# Editing a nanobody against a universal stress protein

The target is a universal stress protein from Alphaproteobacteria, or possibly one domain of it. The binding site combines a helical stretch with neighbouring loops and strands, and offers both hydrophobic and acidic side chains.

Target sequence: MPSSRVFLVVVDDSPEMRAALRFACRRARSSGGQVALLRVIEPAEYQHFASIGNLMRQEARQAAEELLDRLAGEVNSVSGHMPVLYVREGDPREELIKVITEEPSISVLVLGADTGSKGPGPLVTALTGKYVGKLRVPVTIVPGSLTAEQIDQIT

Starting nanobody: QVQLQESGGGLVQAGGSLRLSCTASGRTSSIYIMGWFRQAPGKDREFVAAIGWRTGATDNAGSVKGRFTISRDNAKNTVYLQMNSLKPEDTAVYYCAARGIKTSPSESAYDYWGQGTQVTVSS

Predicted starting complex, target first:
Amino acid sequence: MPSSRVFLVVVDDSPEMRAALRFACRRARSSGGQVALLRVIEPAEYQHFASIGNLMRQEARQAAEELLDRLAGEVNSVSGHMPVLYVREGDPREELIKVITEEPSISVLVLGADTGSKGPGPLVTALTGKYVGKLRVPVTIVPGSLTAEQIDQIT
Amino acid sequence: QVQLQESGGGLVQAGGSLRLSCTASGRTSSIYIMGWFRQAPGKDREFVAAIGWRTGATDNAGSVKGRFTISRDNAKNTVYLQMNSLKPEDTAVYYCAARGIKTSPSESAYDYWGQGTQVTVSS
Repeated sequence: MPSSRVFLVVVDDSPEMRAALRFACRRARSSGGQVALLRVIEPAEYQHFASIGNLMRQEARQAAEELLDRLAGEVNSVSGHMPVLYVREGDPREELIKVITEEPSISVLVLGADTGSKGPGPLVTALTGKYVGKLRVPVTIVPGSLTAEQIDQIT
Repeated sequence: QVQLQESGGGLVQAGGSLRLSCTASGRTSSIYIMGWFRQAPGKDREFVAAIGWRTGATDNAGSVKGRFTISRDNAKNTVYLQMNSLKPEDTAVYYCAARGIKTSPSESAYDYWGQGTQVTVSS
């Protein structure tokens, strides 16, 4: 296979994201592919701080950059390559579809599923429901309860 | 969760100064923004000043520009509001507030509020 795969991971601070990230890194390493990271900054809900939107945006952007910097090092260590980094602002469902559409090199989407009582999370829910018809790439859903050892055994 | 505790309120003469403090405890790593709001009797709560936890950037309401300064001490999880050249119209209950971030996709963003501290400026 001449073209390499690009595994896209949507990142946040959740434990289920970490499972998805490890899975993607291991798959990228074993296939000679790459990892891409997407952080979506959601608009602030209307609250008393709404009038300081520029300050809020600056803080959210800085937090996203710090998260991505930490994760990029981990991706490089586990997968062997520095990841491609994307930062978007907006609705995570819509921005995810836009990135997949705009970046044809992305070949697989990897999502972590929360295994707690509140369901698997809004992206997993959306992409197994209303948004499934908008996908052009396969989706791998990784249970957040999987340990690093369990992930390593299947990758 | 985050708990906010204000201090430093009191009675002061017009032209005087006060310094309010607000200390955050609990899961403070989730805080984006801390700031101050105030509410005078019979009026709506209004924004006074805010500071970004990571960037240190600040914003002040026009009514207090040049007189009030917000600052932070991240080692103590504390923000300060230095209030100078106080006027009777600054009389209000001052509330510390913090804006948190969601740490997972299943969480909502949330605001935290202190209980308030009274500032009274006599003429």

Numbering runs sequentially along each chain, not by an antibody scheme. At the start, the nanobody's CDR1 and CDR2 loops meet the target helix around Met56 and Glu59, while CDR3 reaches the target's Asp13, Glu42 and Pro122. Every edit is to the nanobody. All structures and changes in binding here are computed predictions, not measurements.

## Design 1

Problem: Gly35 in CDR1 has no steady target contact, and Gly52 in CDR2 grazes the target's Leu55 and Glu59. What follows from Gly35 to Glu with Gly52 to Phe?

Solution: Predicted affinity decreases sharply, and the starting design stays. No reliable pose emerges. Either new side chain may crowd a space that glycine left open.

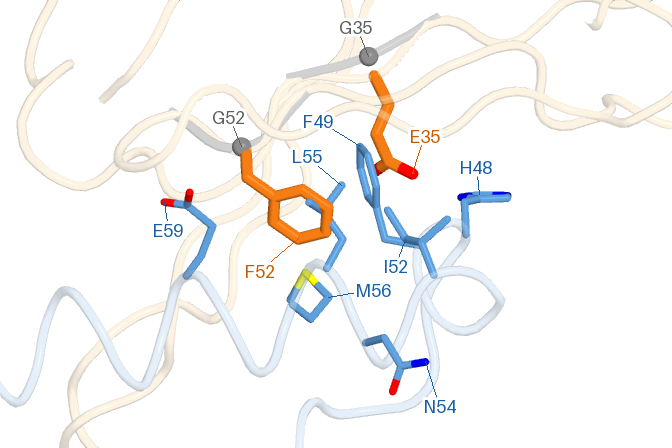
Gly35 to Glu and Gly52 to Phe overlaid on the earlier pose near target Leu55 and Glu59, with old side chains gray, new ones orange and target residues blue. In every panel, a dashed line is a polar contact in that particular model; a bond that most other predictions lack is treated as absent in the text.

## Design 2

Problem: Thr103 in CDR3 makes a backbone-to-backbone hydrogen bond with the target's Asp13. How does Thr103 to Tyr fare?

Solution: It scores below the starting design and is dropped. Its pose is uncertain, but a ring may be too bulky this close to the target loop.

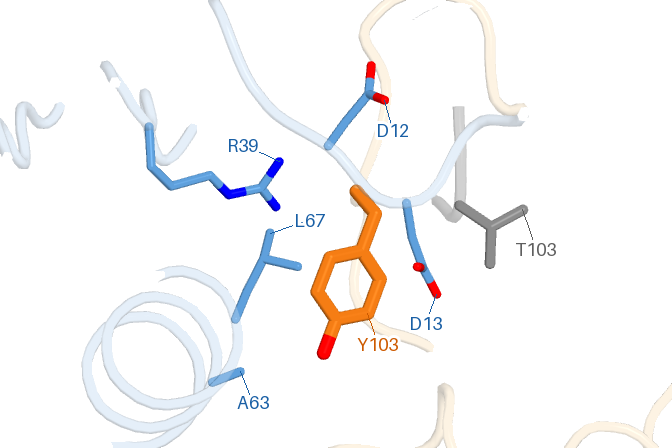
Thr103 to Tyr, with target Asp12, Asp13 and Arg39.

## Design 3

Problem: Near Thr103 and its bond to target Asp13, Pro105 rests on the target's Pro122. What do Thr103 to Asp and Pro105 to Tyr do together?

Solution: Predicted affinity increases, making this the best design so far. Tyr105 packs against the target's Val10, Asp12, Glu16, Met17, Leu111, Gly112 and Leu123, and hydrogen-bonds to the Val10 backbone. Both it and Ser104 form backbone hydrogen bonds to target Asp12.

Asp103 brings its negative charge close to that same aspartate. A ring filling a largely hydrophobic pocket is the likelier benefit, though the pair cannot prove it.

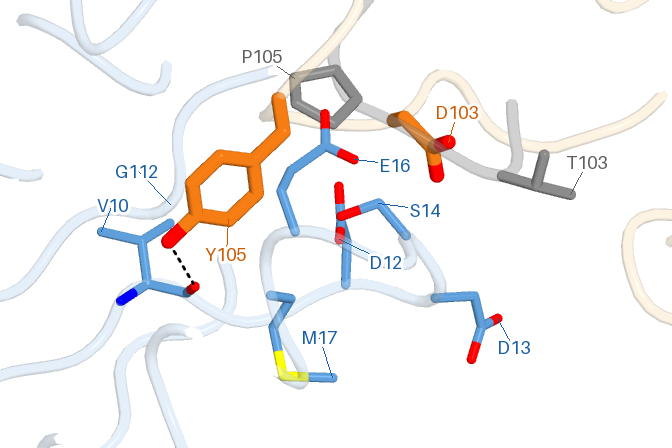
Pro105 to Tyr and Thr103 to Asp, with target Val10, Asp12 and Met17.

## Design 4

Problem: Ile33 in CDR1 lies against the target's Ile52, Leu55 and Met56, and Tyr105 occupies the pocket by target Val10. What about Ile33 to Pro with Tyr105 to Pro?

Solution: This design ranks worse, and Design 3 stays. Pro33 keeps target Leu55 and Met56, trading Ile52 for Phe49. Pro105 reaches only target Pro122, and Ser104 loses its bond to target Asp12. The emptied pocket is a plausible cause, although Pro33 may contribute.

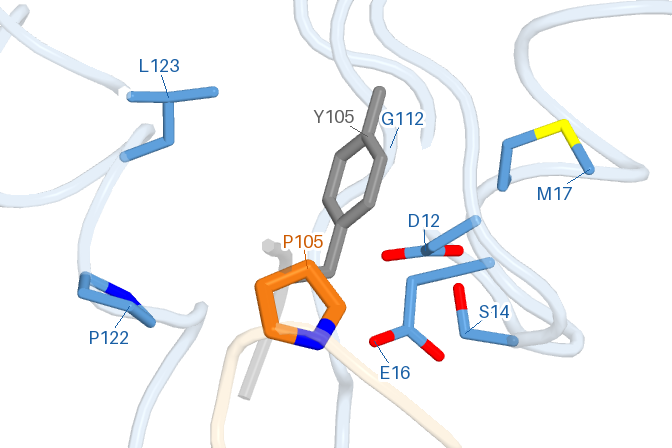
Tyr105 to Pro, with target Asp12, Met17 and Pro122.

## Design 5

Problem: Ile33 covers the target's Ile52, Leu55 and Met56, while Gly52 only brushes target Glu59. How do Ile33 to Phe and Gly52 to Leu compare?

Solution: Predicted affinity is far lower, so neither edit is kept. With no dependable pose, one can only infer that the added bulk may not fit against the helix.

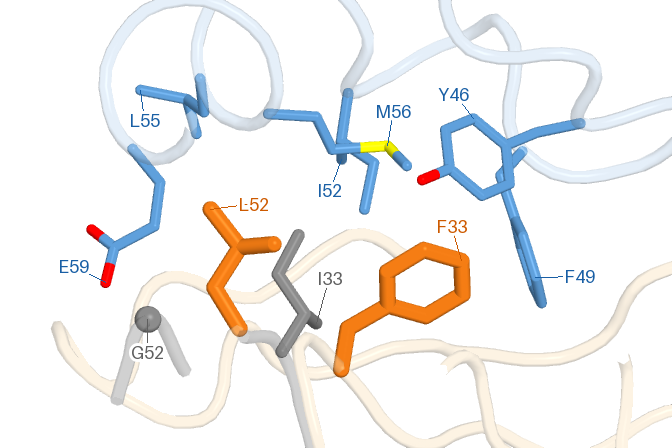
Ile33 to Phe and Gly52 to Leu, with target Ile52, Leu55, Met56 and Glu59.

## Design 6

Problem: Gly52 skims the target's Glu59, and Ser106 in CDR3 skims its Pro122. What comes of Gly52 to Arg with Ser106 to Lys?

Solution: The pair scores far below the best design so far and is discarded. Its placement is unresolved. Arginine could in principle pair with glutamate, but may lack room here.

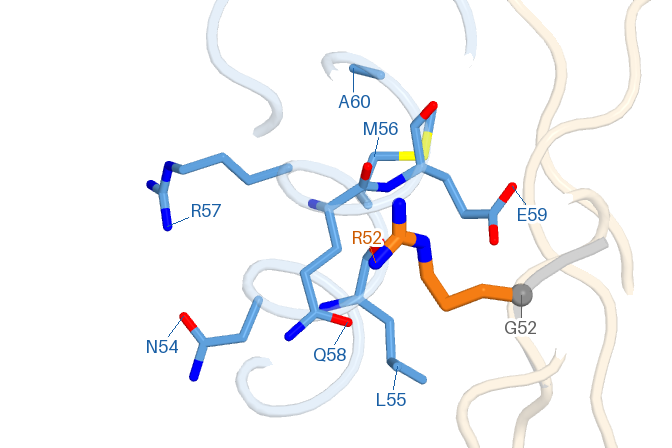
Gly52 to Arg overlaid on the earlier pose, with target Leu55, Met56 and Glu59.

## Design 7

Problem: Asp103 presses against the target's like-charged Asp12. What does Asp103 to Ser change?

Solution: Predicted affinity is about level, and Design 3 stays. Ser103 hydrogen-bonds to target Asp12, and Ser104 gains a backbone bond with target Leu123. However, Tyr105 loses its backbone bond to Asp12, so gains and losses may cancel.

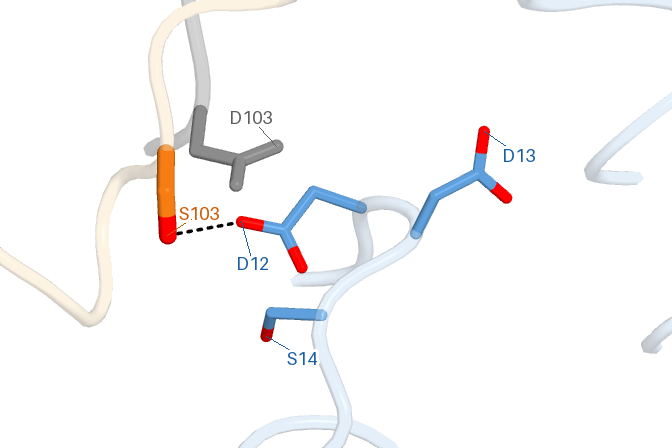
Asp103 to Ser, with target Asp12, Asp13 and Ser14.

## Design 8

Problem: Tyr105 bonds to the target's Val10 backbone and packs as far as its Met17 and Leu111. What is the effect of Tyr105 to Ile?

Solution: Predicted affinity decreases, so tyrosine remains. Ile105 touches the target's Val10, Asp12, Pro122 and Leu123, but misses Glu16, Met17, Leu111 and Gly112 and loses the Val10 hydrogen bond. This single edit suggests that the pocket rewards tyrosine's reach and hydroxyl beyond hydrophobicity alone.

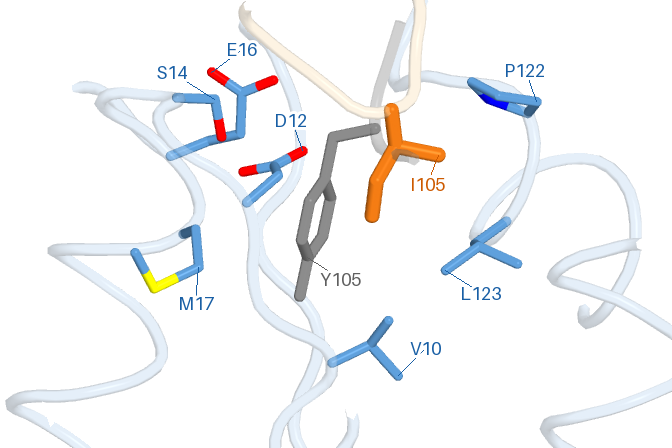
Tyr105 to Ile, with target Val10, Met17 and Leu123.

## Design 9

Problem: Gly52 lightly touches target Glu59. Ser104 in CDR3 makes a backbone bond to target Asp12 and packs against Pro92. How do Gly52 to Asp and Ser104 to Ile fare?

Solution: The design ranks far worse and is set aside, with no trustworthy pose. Asp52 might crowd or repel the target's Glu59, and branched Ile104 might distort CDR3. Their effects cannot be separated.

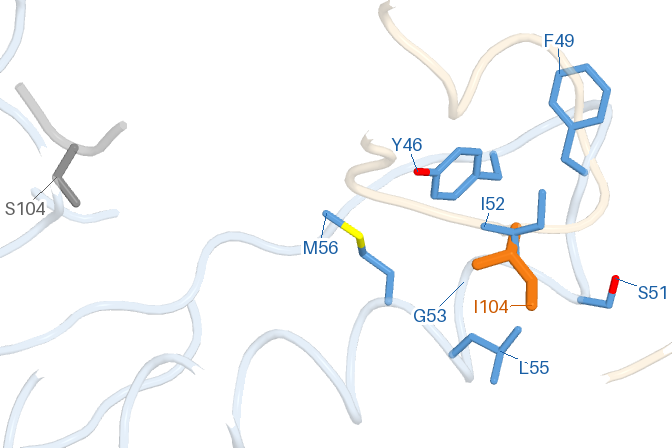
Ser104 to Ile overlaid on the earlier pose, with target Phe49, Ile52 and Leu55.

## Design 10

Problem: Gly52 sits at the edge of target Glu59, and Lys102 in CDR3 forms a salt bridge with target Glu42. What happens with Gly52 to Phe and Lys102 to Gln?

Solution: Predicted affinity decreases steeply, and Design 3 stands. No convincing complex forms. Neutral glutamine cannot make a salt bridge, but Phe52 alone might account for the drop.

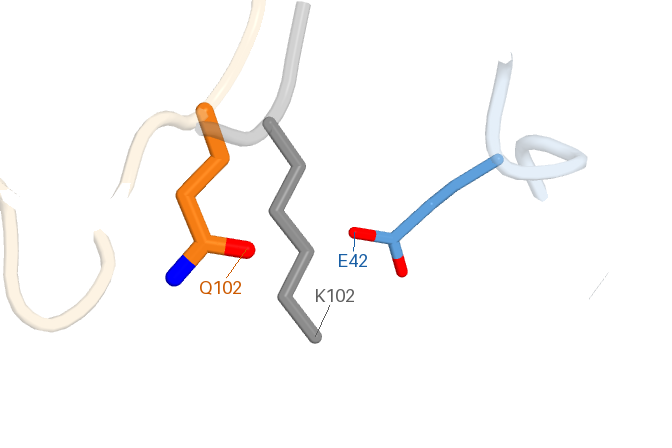
Lys102 to Gln overlaid on the earlier pose, with target Glu42.

## Design 11

Problem: Ser104 contacts the target's Pro92 and makes a backbone bond to its Asp12. What does Ser104 to Pro do?

Solution: Predicted affinity is much lower, and serine stays. The pose is uncertain. Proline restricts the backbone and lacks an amide hydrogen, so it may disrupt the loop shape that presents Tyr105.

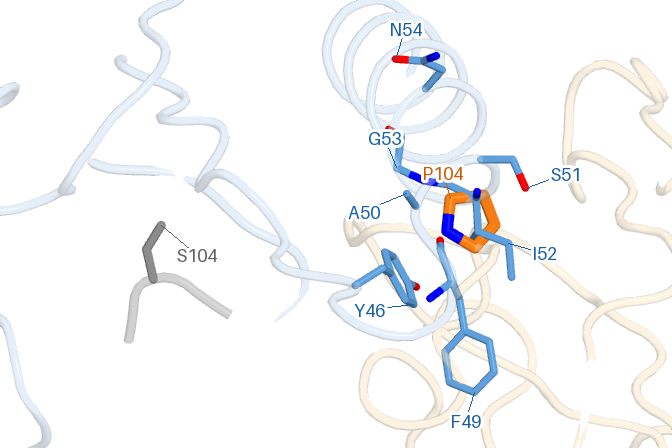
Ser104 to Pro overlaid on the earlier pose, with target Phe49, Ser51 and Ile52.

## Design 12

Problem: Gly52 has only glancing contact with target Glu59, while Asp103 lies against target Asp12. What follows from Gly52 to Met with Asp103 to Tyr?

Solution: This design scores far below the best design so far and is not kept. It has no reliable pose. Tyr103 already fared poorly alone, and Gly52 has never been replaced without a large drop, so both sites may be short of space.

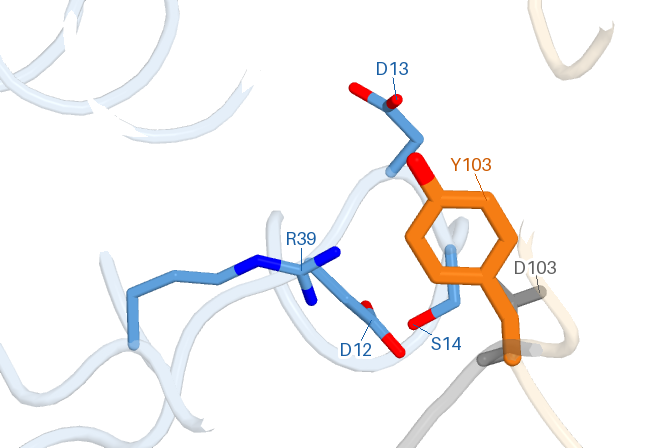
Asp103 to Tyr overlaid on the earlier pose, with target Asp12, Asp13 and Arg39.

## Design 13

Problem: Tyr32 in CDR1 packs against the target's Met56, Glu59 and Ala63. Trp53 in CDR2 bonds to Glu59 through its backbone. What about Tyr32 to Ala with Trp53 to Leu?

Solution: Predicted affinity is higher, and this becomes the best design so far. Ala32 still touches target Met56 and Glu59, and Leu53 keeps the backbone bond. Thr55 gains contact with target Gln58.

In CDR3, Asp103 leaves target Asp12 for a backbone bond with Asp13, and Tyr105 bonds to the target's Val11 backbone, while Ser104 loses its Asp12 bond. Smaller side chains may let the nanobody settle more comfortably, but neither edit can be credited alone.

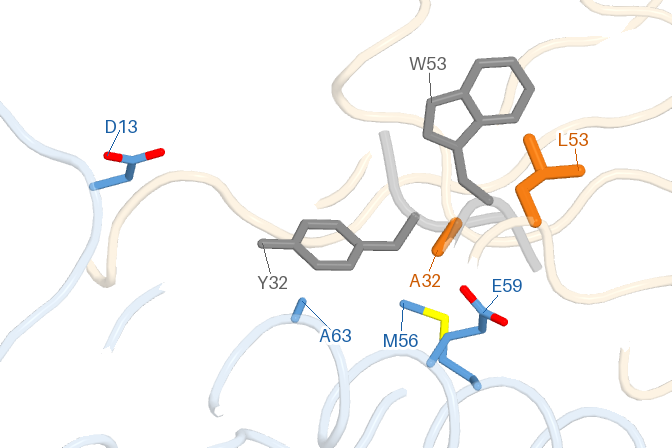
Tyr32 to Ala and Trp53 to Leu, with target Met56, Glu59 and Ala63.

## Design 14

Problem: Ala32 touches the target's Met56 and Glu59. How does Ala32 to Pro compare?

Solution: It ranks worse, leaving Design 13 in place. Pro32 keeps only target Glu59. Ile33 gains contact with that glutamate, but Ile101 in CDR3 loses target Met56. The rigid ring may disturb packing around the methionine.

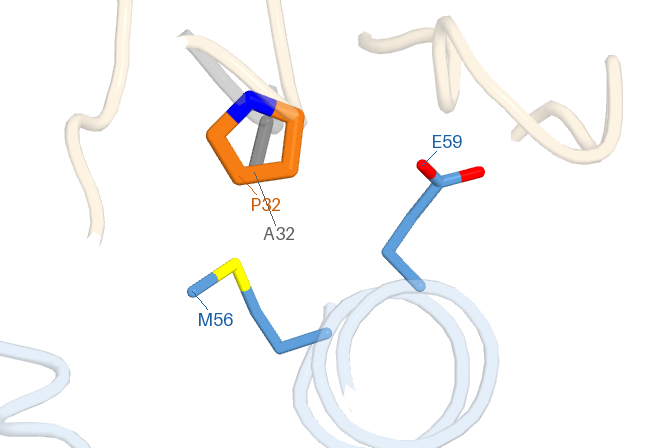
Ala32 to Pro, with target Met56 and Glu59.

## Design 15

Problem: Asp103 shares a backbone bond with the target's like-charged Asp13, and Ser106 rests on target Pro122. What do Asp103 to Gly and Ser106 to Gly change?

Solution: Predicted affinity is essentially unchanged, and Design 13 stays. Both glycines make only faint contact. Lys102 and Ser104 gain backbone bonds to target Arg39 and Asp12, respectively. Tyr105 bonds to target Val10 instead of Val11 and Arg39. The loop seems to exchange one set of contacts for a comparable one.

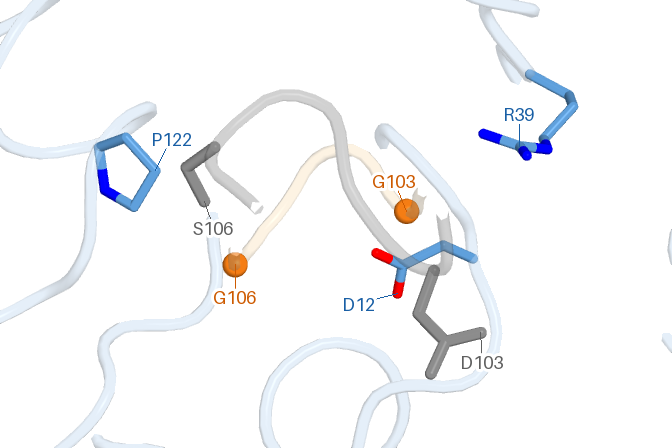
Asp103 to Gly and Ser106 to Gly, with the old binder overlaid on the new pose beside target Asp12, Arg39 and Pro122.

## Design 16

Problem: Ala32 sits against the helix at the target's Met56 and Glu59. What comes of Ala32 to Ile?

Solution: Predicted affinity is lower, so alanine remains. Ile32 touches target Glu59 and Ala60, but both it and Ile101 are now out of contact with Met56. Asp103 loses its bond to target Asp13 and nears Asp12, and Tyr105 loses its bond to target Val11. Extra bulk may shift the whole nanobody.

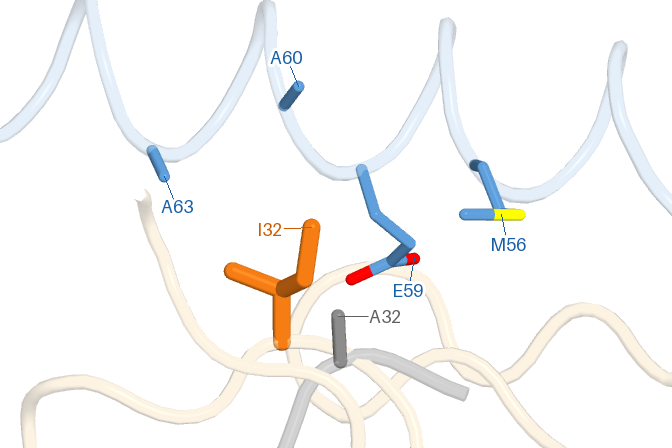
Ala32 to Ile, with target Met56, Glu59 and Ala60.

## Design 17

Problem: Asp103 bonds backbone to backbone with target Asp13, placing two negative charges close together. What does Asp103 to Thr do?

Solution: The design scores above Design 13, and the edit is kept. Thr103, the original residue, retains the bond without the repulsion. Since serine and glycine brought no clear gain in their designs, threonine's branched shape may matter too.

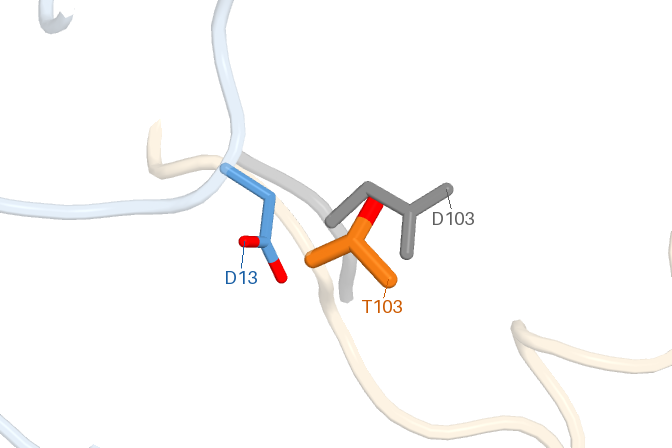
Asp103 to Thr, with target Asp13.

## What the predictions favor

Design 17 is the best overall, with predicted affinity far higher than at the start and a confidently modelled interface. It differs from the starting nanobody by Tyr32 to Ala, Trp53 to Leu and Pro105 to Tyr.

Final nanobody: QVQLQESGGGLVQAGGSLRLSCTASGRTSSIAIMGWFRQAPGKDREFVAAIGLRTGATDNAGSVKGRFTISRDNAKNTVYLQMNSLKPEDTAVYYCAARGIKTSYSESAYDYWGQGTQVTVSS

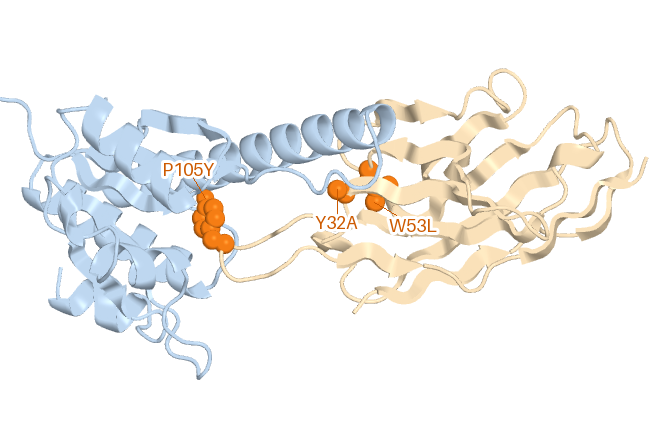
The final complex, with the target pale blue, the nanobody pale orange and side chains that differ from the start as orange spheres.

In CDR3, the predictions favor tyrosine at 105, packed among the target's Val10, Val11, Val40, Pro92 and Leu123 and hydrogen-bonded to the Val11 and Val40 backbones and to Arg39. Beside it, they favor small Ser104 and neutral Thr103 against the target's acidic Asp12 and Asp13. Positively charged Lys102 pairs with target Glu42.

Along the helix, they favor small Ala32 together with Leu53. Hydrophobic Ile33 and Ile101 cover target Met56, and framework Phe47 covers target Ile52. The backbones of Leu53, Arg54 and Thr55 bond to target Glu59, and Arg54 forms a salt bridge with target Glu66. Several of these residues were never edited alone, so their case rests on modelled contacts.

The predictions argue against proline or isoleucine at 32, tyrosine at 103, proline at 104 and a shorter side chain at 105. They also favor leaving Gly52 alone: every design that replaces it ranks far worse, although each also carries a second edit.